# Tuning a minibinder against (S)-2-haloacid dehalogenase

The target is a bacterial (S)-2-haloacid dehalogenase, an enzyme that removes halogens from small organic acids.

Target sequence: METGVKKLITFDVYSALFDIAGSIAPRVASRLSLPETDARAFFALWRDKQMERLQLSNSLDGERVPFRDATRQSFDYAVRLHRLEVSPDIREELVAAWDEIDPWPEAESVVRAVKDRGYQTAILSNGDEAMLKAVAGRIGNPFDHIFSSEHADRYKPHPAVYRLPQQRLGLSPAEILHVAGSRTDALGAAAAGLECYWSNRAGDAVLDPRYAPTYDARDLTDLAAILQAS

The binding site is a mostly helical surface, and the binder is a helical protein of 84 residues.

Starting binder: MTADEREMIELIEQSFAFMDAGEKNLALVMGVRMRRLTAKMRAEGSDSPRAQELMAVAEQLTAALEGGDYAEFYRVRDAYRRSR

A model of the two together, with the target as the first chain:
Amino acid sequence: METGVKKLITFDVYSALFDIAGSIAPRVASRLSLPETDARAFFALWRDKQMERLQLSNSLDGERVPFRDATRQSFDYAVRLHRLEVSPDIREELVAAWDEIDPWPEAESVVRAVKDRGYQTAILSNGDEAMLKAVAGRIGNPFDHIFSSEHADRYKPHPAVYRLPQQRLGLSPAEILHVAGSRTDALGAAAAGLECYWSNRAGDAVLDPRYAPTYDARDLTDLAAILQAS
Amino acid sequence: MTADEREMIELIEQSFAFMDAGEKNLALVMGVRMRRLTAKMRAEGSDSPRAQELMAVAEQLTAALEGGDYAEFYRVRDAYRRSR
């Protein structure tokens, strides 16, 4: 009957903690001289193809393609599909904007509340380590650890990524709760045997009921209360 | 048929193909391109009956895609296909 006593809370970054569309789409509009609605469409395609390229890396690449390179490749795809011309300098500026994203309004306070309750906190993300360090600084760096898919040479939902905290800290799966921001991450965490809090802002659906998150909430605000009750 | 009218037809058909493939974000990009082409055609004074018809269809498809109203998208598609 023993349920694991949680010791570590891991957090996804690029959906769970940060408003990437709200941070980057305005810069796309400004730098590419696009109407706001067109810039949102550009960013949506850019992000969608970035995520696709990351997942394909597990199958196609001998070595993990860096997250920043996948970000460049998907940017170039979006430029081609929109039939735009973009200078190398603007391209690199917009790719670098991923280091300058803003957190969701509640994100920092929720992570600090989790720490105040005695849990360790960590990033567990597909981002390259250097990128994750940059964005952790944007939220006041409330994390005890940073685990990057770079450390596993694989991308989510590959189980090697979710095993990083277990391997590095000597924890069992029962001692870890993962906070996911996307359907794929929630599925991957559950399939790896972790309890998962899905910050499901879009109201997305579970893809495979065999690998459902433990909690399905609309944002981060319920996390601390759930941890107190467990 | 003008080059712009031909391009608009191609964009309309590409939006249908992407939606059929389940690629909503790619279909939306076709909507963005259709809006840009409509603006160009209007600025140049394109007003033939075919140009007006193509611009009206493109605007309906784009608005449906932007609003996530896929039932409306398919209604416009079906009407467009019947009129060809």

On the target, Ala41, Ala44, Leu45, Tyr77 and Leu81 form a hydrophobic patch. Around it lie the polar pairs Thr37/Asp38, Asp48/Lys49 and His82/Arg83. The starting binder meets this site mainly through helix 2.

All structures and binding outcomes here come from computed models of the complex, not from measurements. Each mutant is built on, and compared with, the running best.

## 1. R33V/R77S

Binder Arg33, in helix 2, rests against target His82 and Arg83, putting two positive charges close together. Binder Arg77, in helix 4, has no lasting target contact.

The mutant comes out ahead in the prediction and becomes the running best. Val33 keeps both neighbours, and helix 1 joins in: binder Glu7 and Gln14 bond to target Arg83, while binder Phe18 meets target Leu81. Some helix 2 packing is lost. Relief of charge repulsion is the likely benefit, though neither substitution is tested alone.

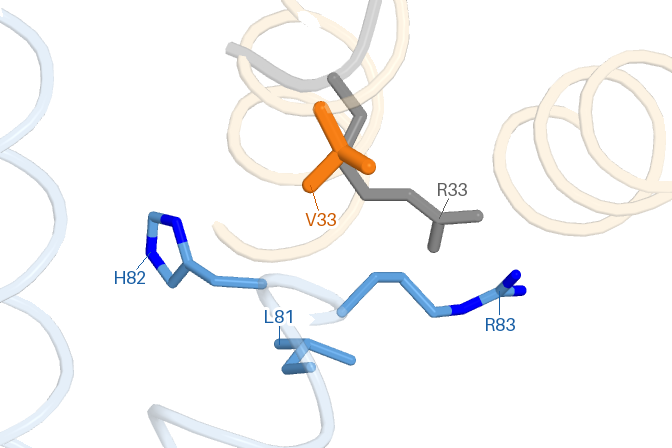
R33V beside target Leu81, His82 and Arg83, with the old side chain gray, the new one orange and target residues blue. In every panel, a dashed line is a polar contact in that particular model; the text counts only contacts that most of the models share.

## 2. L11E/L26V

Binder Leu11, in helix 1, lies against target Arg83. Binder Leu26, in helix 2, grazes target Leu45, Tyr77 and Leu81.

This pair is predicted to weaken binding sharply and is dropped. No reliable bound arrangement emerges, so contacts cannot explain it. Losing a leucine's packing or placing β-branched valine in a helix could each contribute.

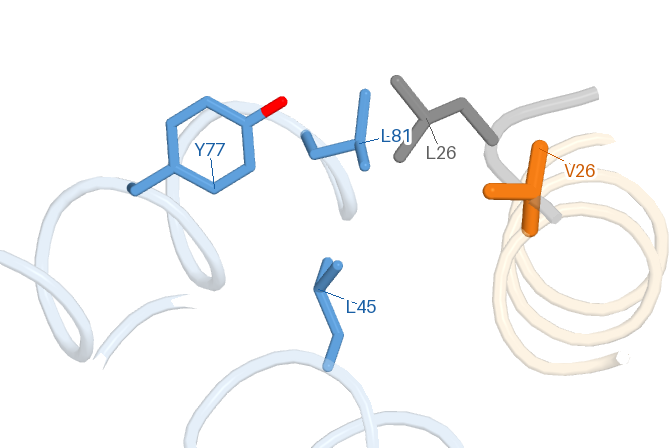
L26V with target Leu45, Tyr77 and Leu81.

## 3. V29W/V32N

Both valines belong to binder helix 2. Val29 nestles among target Leu45, Leu81 and His82, and Val32 touches target Asp38.

The mutant comes out far behind in the prediction, so both valines stay. The binder cannot be placed with confidence. Tryptophan may be too large for this central position, although asparagine, a poor helix former, could share the blame.

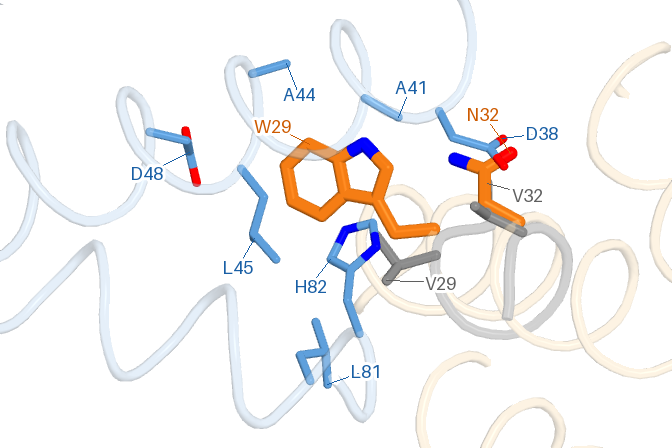
V29W and V32N amid target residues including Asp38, Leu45, Leu81 and His82.

## 4. L11V/D20E/L26A

Binder Leu11 again starts against target Arg83, and binder Leu26 at the fringe of the hydrophobic patch. Asp20, in binder helix 1, has no regular partner on the target.

Together these substitutions are predicted to strengthen binding, and all three carry forward. Val11 only brushes target Arg83, as Ala26 does target Leu45 and Leu81. Binder Glu23 regains a salt bridge to target Lys49 seen in the starting design, though it also nears the target's acidic Asp48 and Glu52. Smaller side chains may let the binder settle more comfortably.

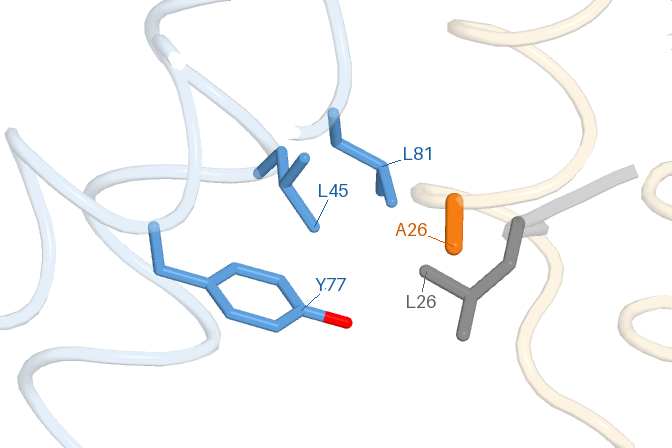
L26A with target Leu45, Tyr77 and Leu81.

## 5. N25Y/R35E

In binder helix 2, Asn25 sits against target Ala44 and Leu45 and hydrogen-bonds to Asp48. Binder Arg35 forms a salt bridge with target Asp38.

The prediction puts this mutant far behind, and the running best stands. Tyr25 touches the same residues without the hydrogen bond, and Glu35 faces Asp38 with a like charge. Either change could plausibly outweigh a new hydrogen bond from binder Arg36 to the backbone of target Arg83.

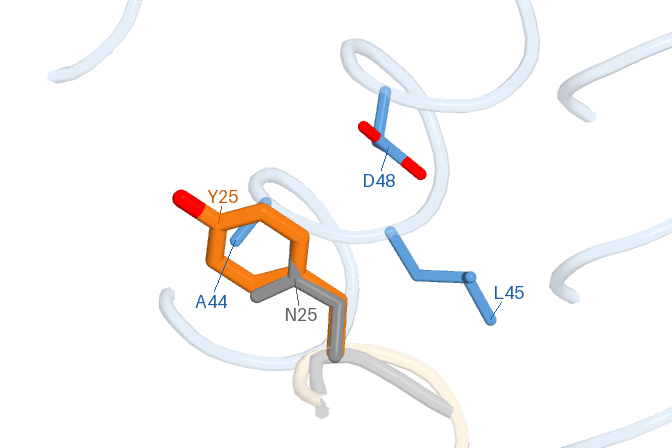
N25Y with target Ala44, Leu45 and Asp48.

## 6. E20D/S77Q

Neither Glu20 in binder helix 1 nor Ser77 in binder helix 4 consistently touches the target.

The mutant comes out about level in the prediction and is not kept. The new residues also stay clear of the target, which probably explains why so little changes.

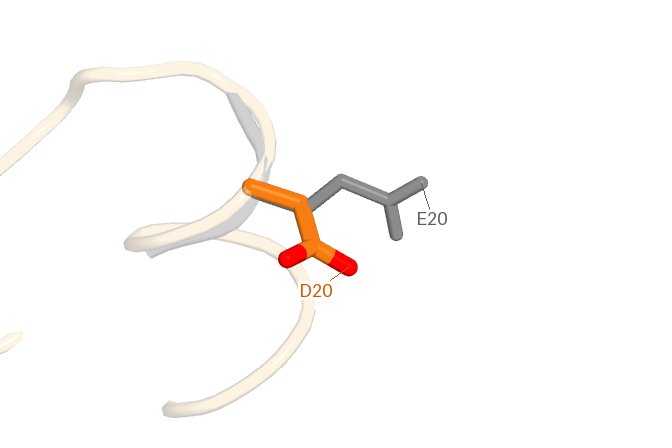
E20D, with no target residue near enough to draw.

## 7. E7Q/E23T

Binder Glu7, in helix 1, pairs with target Arg83. Binder Glu23, in the loop before helix 2, pairs with target Lys49 while lying near Asp48 and Glu52.

Predicted binding weakens greatly, so both glutamates remain. Gln7 hardly reaches Arg83, Thr23 leaves the interface, and binder Asn25 loses its hold on target Ala44, Leu45 and Asp48. The salt bridges seem to secure the edges of the site, though their separate contributions are unknown.

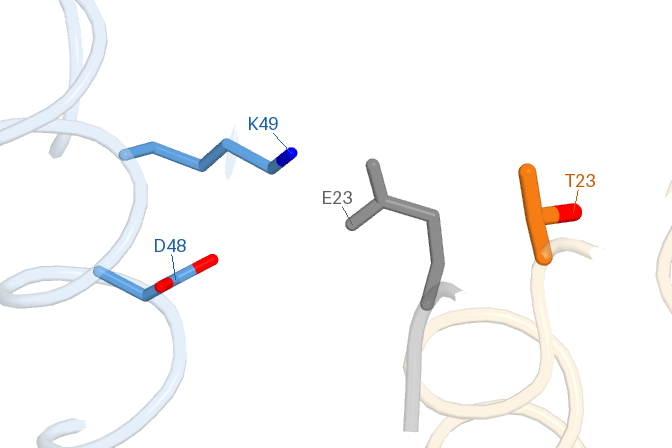
E23T with target Asp48 and Lys49.

## 8. F18W/M30I

Binder Phe18 in helix 1 and Met30 in helix 2 both press against target Leu81.

This mutant falls far behind in the prediction and is discarded. Both new residues still touch Leu81, and binder Val33 regains contact with target Arg83, so the contacts do not explain the loss. Perhaps the larger ring or the branched side chain fits poorly between the binder's helices.

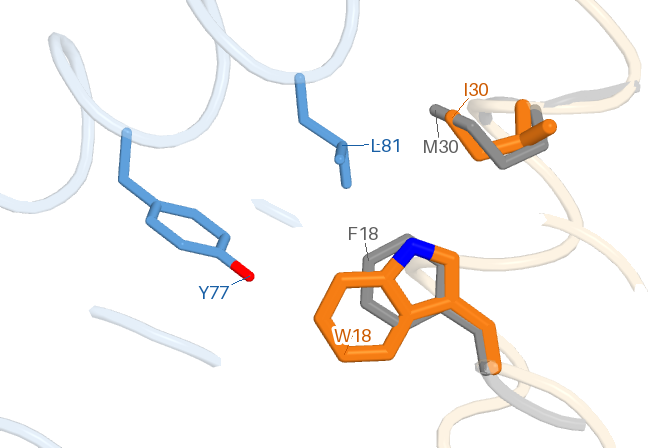
F18W and M30I with target Tyr77 and Leu81.

## 9. E23W/R35E

Binder Glu23 reaches from the loop to target Lys49, and binder Arg35 from helix 2 to target Asp38, each making a salt bridge.

The substitutions are predicted to weaken binding severely and are not adopted. The model finds no dependable placement. Charge is a reasonable suspect, since Lys49 would lose its partner and Asp38 would face another acid, as in mutant 5.

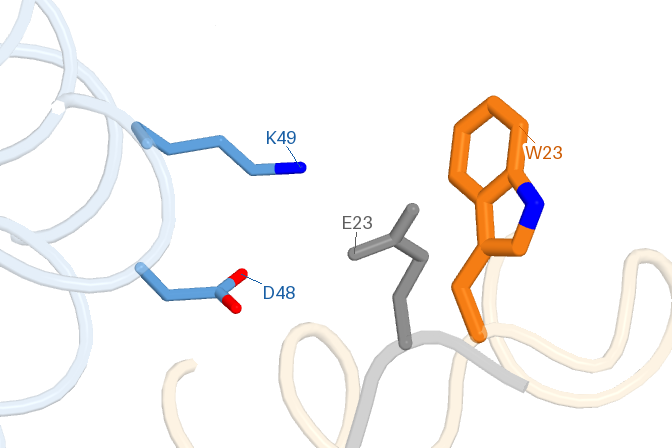
E23W with target Asp48 and Lys49.

## 10. M19Q/V32Y

Met19, in binder helix 1, makes no persistent target contact. In the running best, Val32 of binder helix 2 touches target Asp38 and His82.

The pair comes out ahead in the prediction and is the new running best. Gln19 stays off the interface, while Tyr32 covers target Thr37, Asp38 and Ala41 and hydrogen-bonds to Thr37. Binder Arg36 gains a hydrogen bond to target His82, and binder Glu66 no longer sits near the like charge of target Asp38.

In exchange, binder Arg35 loses its salt bridge and binder Val29 its contact with target Leu81. Tyrosine's broad ring and hydroxyl plausibly suit this partly polar rim, but a contribution from Gln19 cannot be excluded.

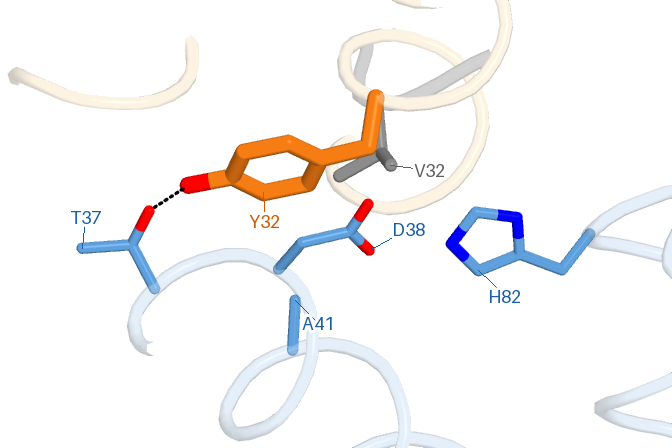
V32Y with target Thr37, Asp38, Ala41 and His82.

## 11. V11D/A26N/R36Q

Binder Val11 lightly touches target Arg83, and binder Ala26 skims target Leu45 and Leu81. Arg36, in binder helix 2, hydrogen-bonds to target His82 and to the backbone of both His82 and Arg83.

A large weakening of binding is predicted, and the mutant is set aside. Its position on the target is uncertain. Glutamine probably cannot reproduce arginine's reach and hydrogen bonds, while aspartate and asparagine may destabilize their helices.

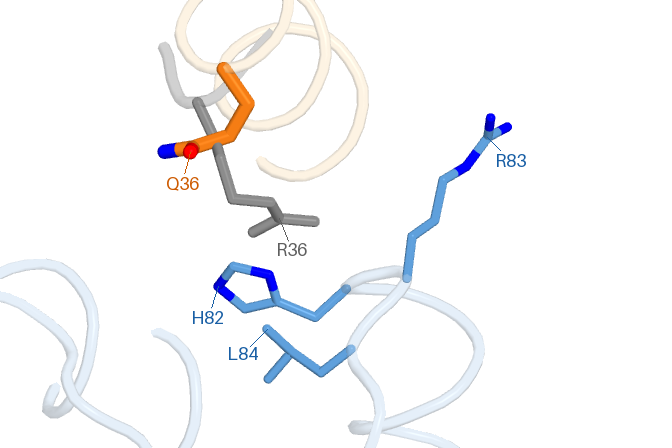
R36Q, laid onto the earlier design's pose, with target His82, Arg83 and Leu84.

## 12. D4N/E13D/M30Q

Asp4 and Glu13, in binder helix 1, have no stable target partners. Binder Met30 leans on target Leu81.

The mutant comes out behind in the prediction, leaving the running best unchanged. Gln30 trades that packing for a hydrogen bond to the Leu81 backbone, and the other two stay out of contact. Hydrophobic packing may be worth more here, though the helix 1 substitutions could also matter.

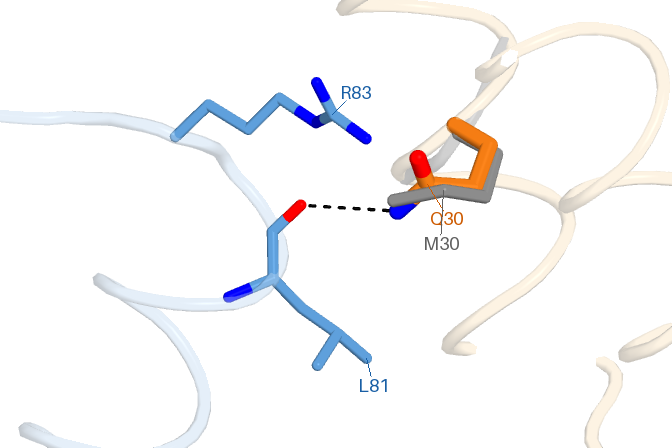
M30Q with target Leu81 and Arg83.

## 13. Q14M/Q52R/V57S

Binder Gln14, in helix 1, hydrogen-bonds to target Arg83. Gln52 and Val57, in binder helix 3, lie outside the interface.

Predicted binding is essentially unchanged, and the substitutions are not carried forward. Met14 makes only glancing contact with target Leu81 and Arg83, while Arg52 and Ser57 gain none. The hydrogen bond appears dispensable, perhaps because Arg83 has other partners.

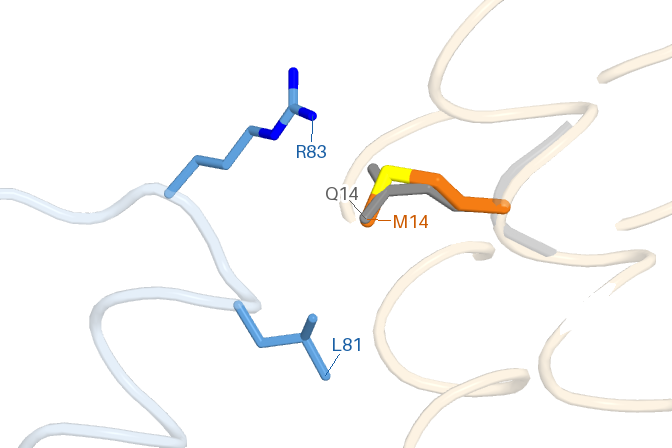
Q14M with target Leu81 and Arg83.

## 14. N25S/Y32V

Binder Asn25 now contacts target Ala44 and Leu45. Further along helix 2, binder Tyr32 spans target Thr37, Asp38 and Ala41.

This combination is predicted to weaken binding and is dropped. Ser25 keeps Leu45 and hydrogen-bonds to target Asp48, but loses Ala44. With Val32 back, the contact changes of mutant 10 reverse: binder Arg35 recovers its salt bridge, and the hydrogen bonds gained to target Thr37 and His82 vanish. That supports a role for tyrosine, although Ser25 confounds the comparison.

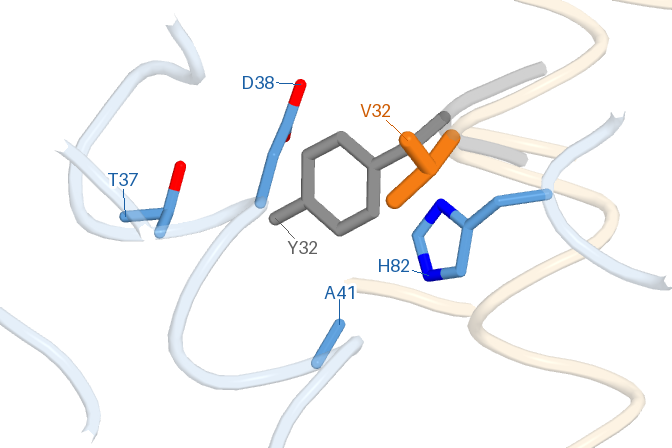
Y32V with target Thr37, Asp38, Ala41 and His82.

## 15. Q14A/N25T/V33L

On the binder, Gln14 bonds to target Arg83, Asn25 rests on target Ala44 and Leu45, and Val33 abuts target His82.

The mutant lands far behind in the prediction and is rejected. There is no trustworthy complex to inspect. Since position 14 tolerates methionine, suspicion leans toward branched Thr25 or bulkier Leu33, but alanine at 14 is not cleared.

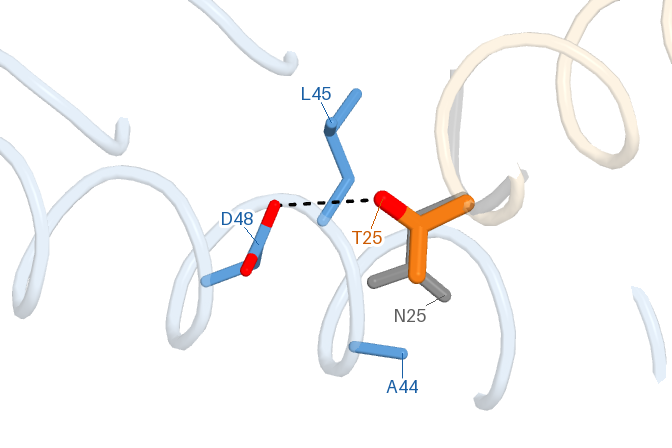
N25T with target Ala44, Leu45 and Asp48.

## What this target wants from a binder

The overall best is mutant 10, which carries L11V/M19Q/D20E/L26A/V32Y/R33V/R77S. It comes out far ahead of the starting design in the prediction, with a confidently modelled interface.

Final binder: MTADEREMIEVIEQSFAFQEAGEKNAALVMGYVMRRLTAKMRAEGSDSPRAQELMAVAEQLTAALEGGDYAEFYRVSDAYRRSR

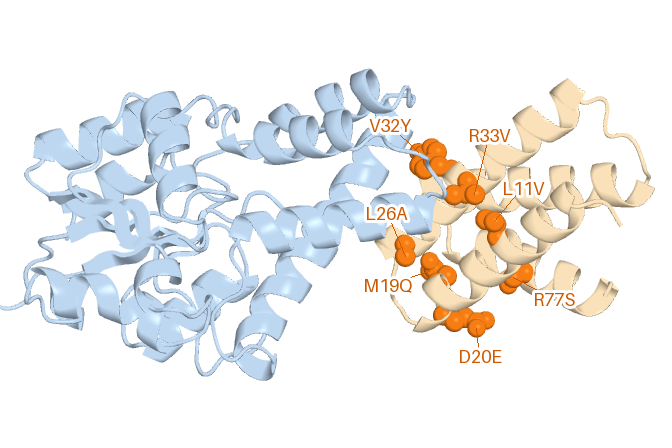
The whole final complex, with the target pale blue, the binder pale orange and side chains that differ from the start as orange spheres.

The predictions favor a hydrophobic centre of moderate bulk. Binder Leu28 and Val29 between them cover target Ala41, Leu45 and His82, while binder Phe18 and Met30 flank target Leu81. Alongside these, the favored binder has Asn25, a small Ala26, and a compact, neutral Val33 against target His82.

At the rim, they favor complementary polar groups: binder Glu7 and Glu10 for target Arg83, binder Glu23 for target Lys49, binder Tyr32 for target Thr37, and binder Arg36 for target His82 and the neighbouring backbone. Binder positions 14, 20, 52, 57 and 77 appear tolerant.

Because substitutions always come in groups, the cautions are inferences. On the binder, the predictions argue against positive charge at 33, acids at 11 or 35, tryptophan at 18 or 29, replacing Asn25 or Met30, and removing Glu7 and Glu23 together.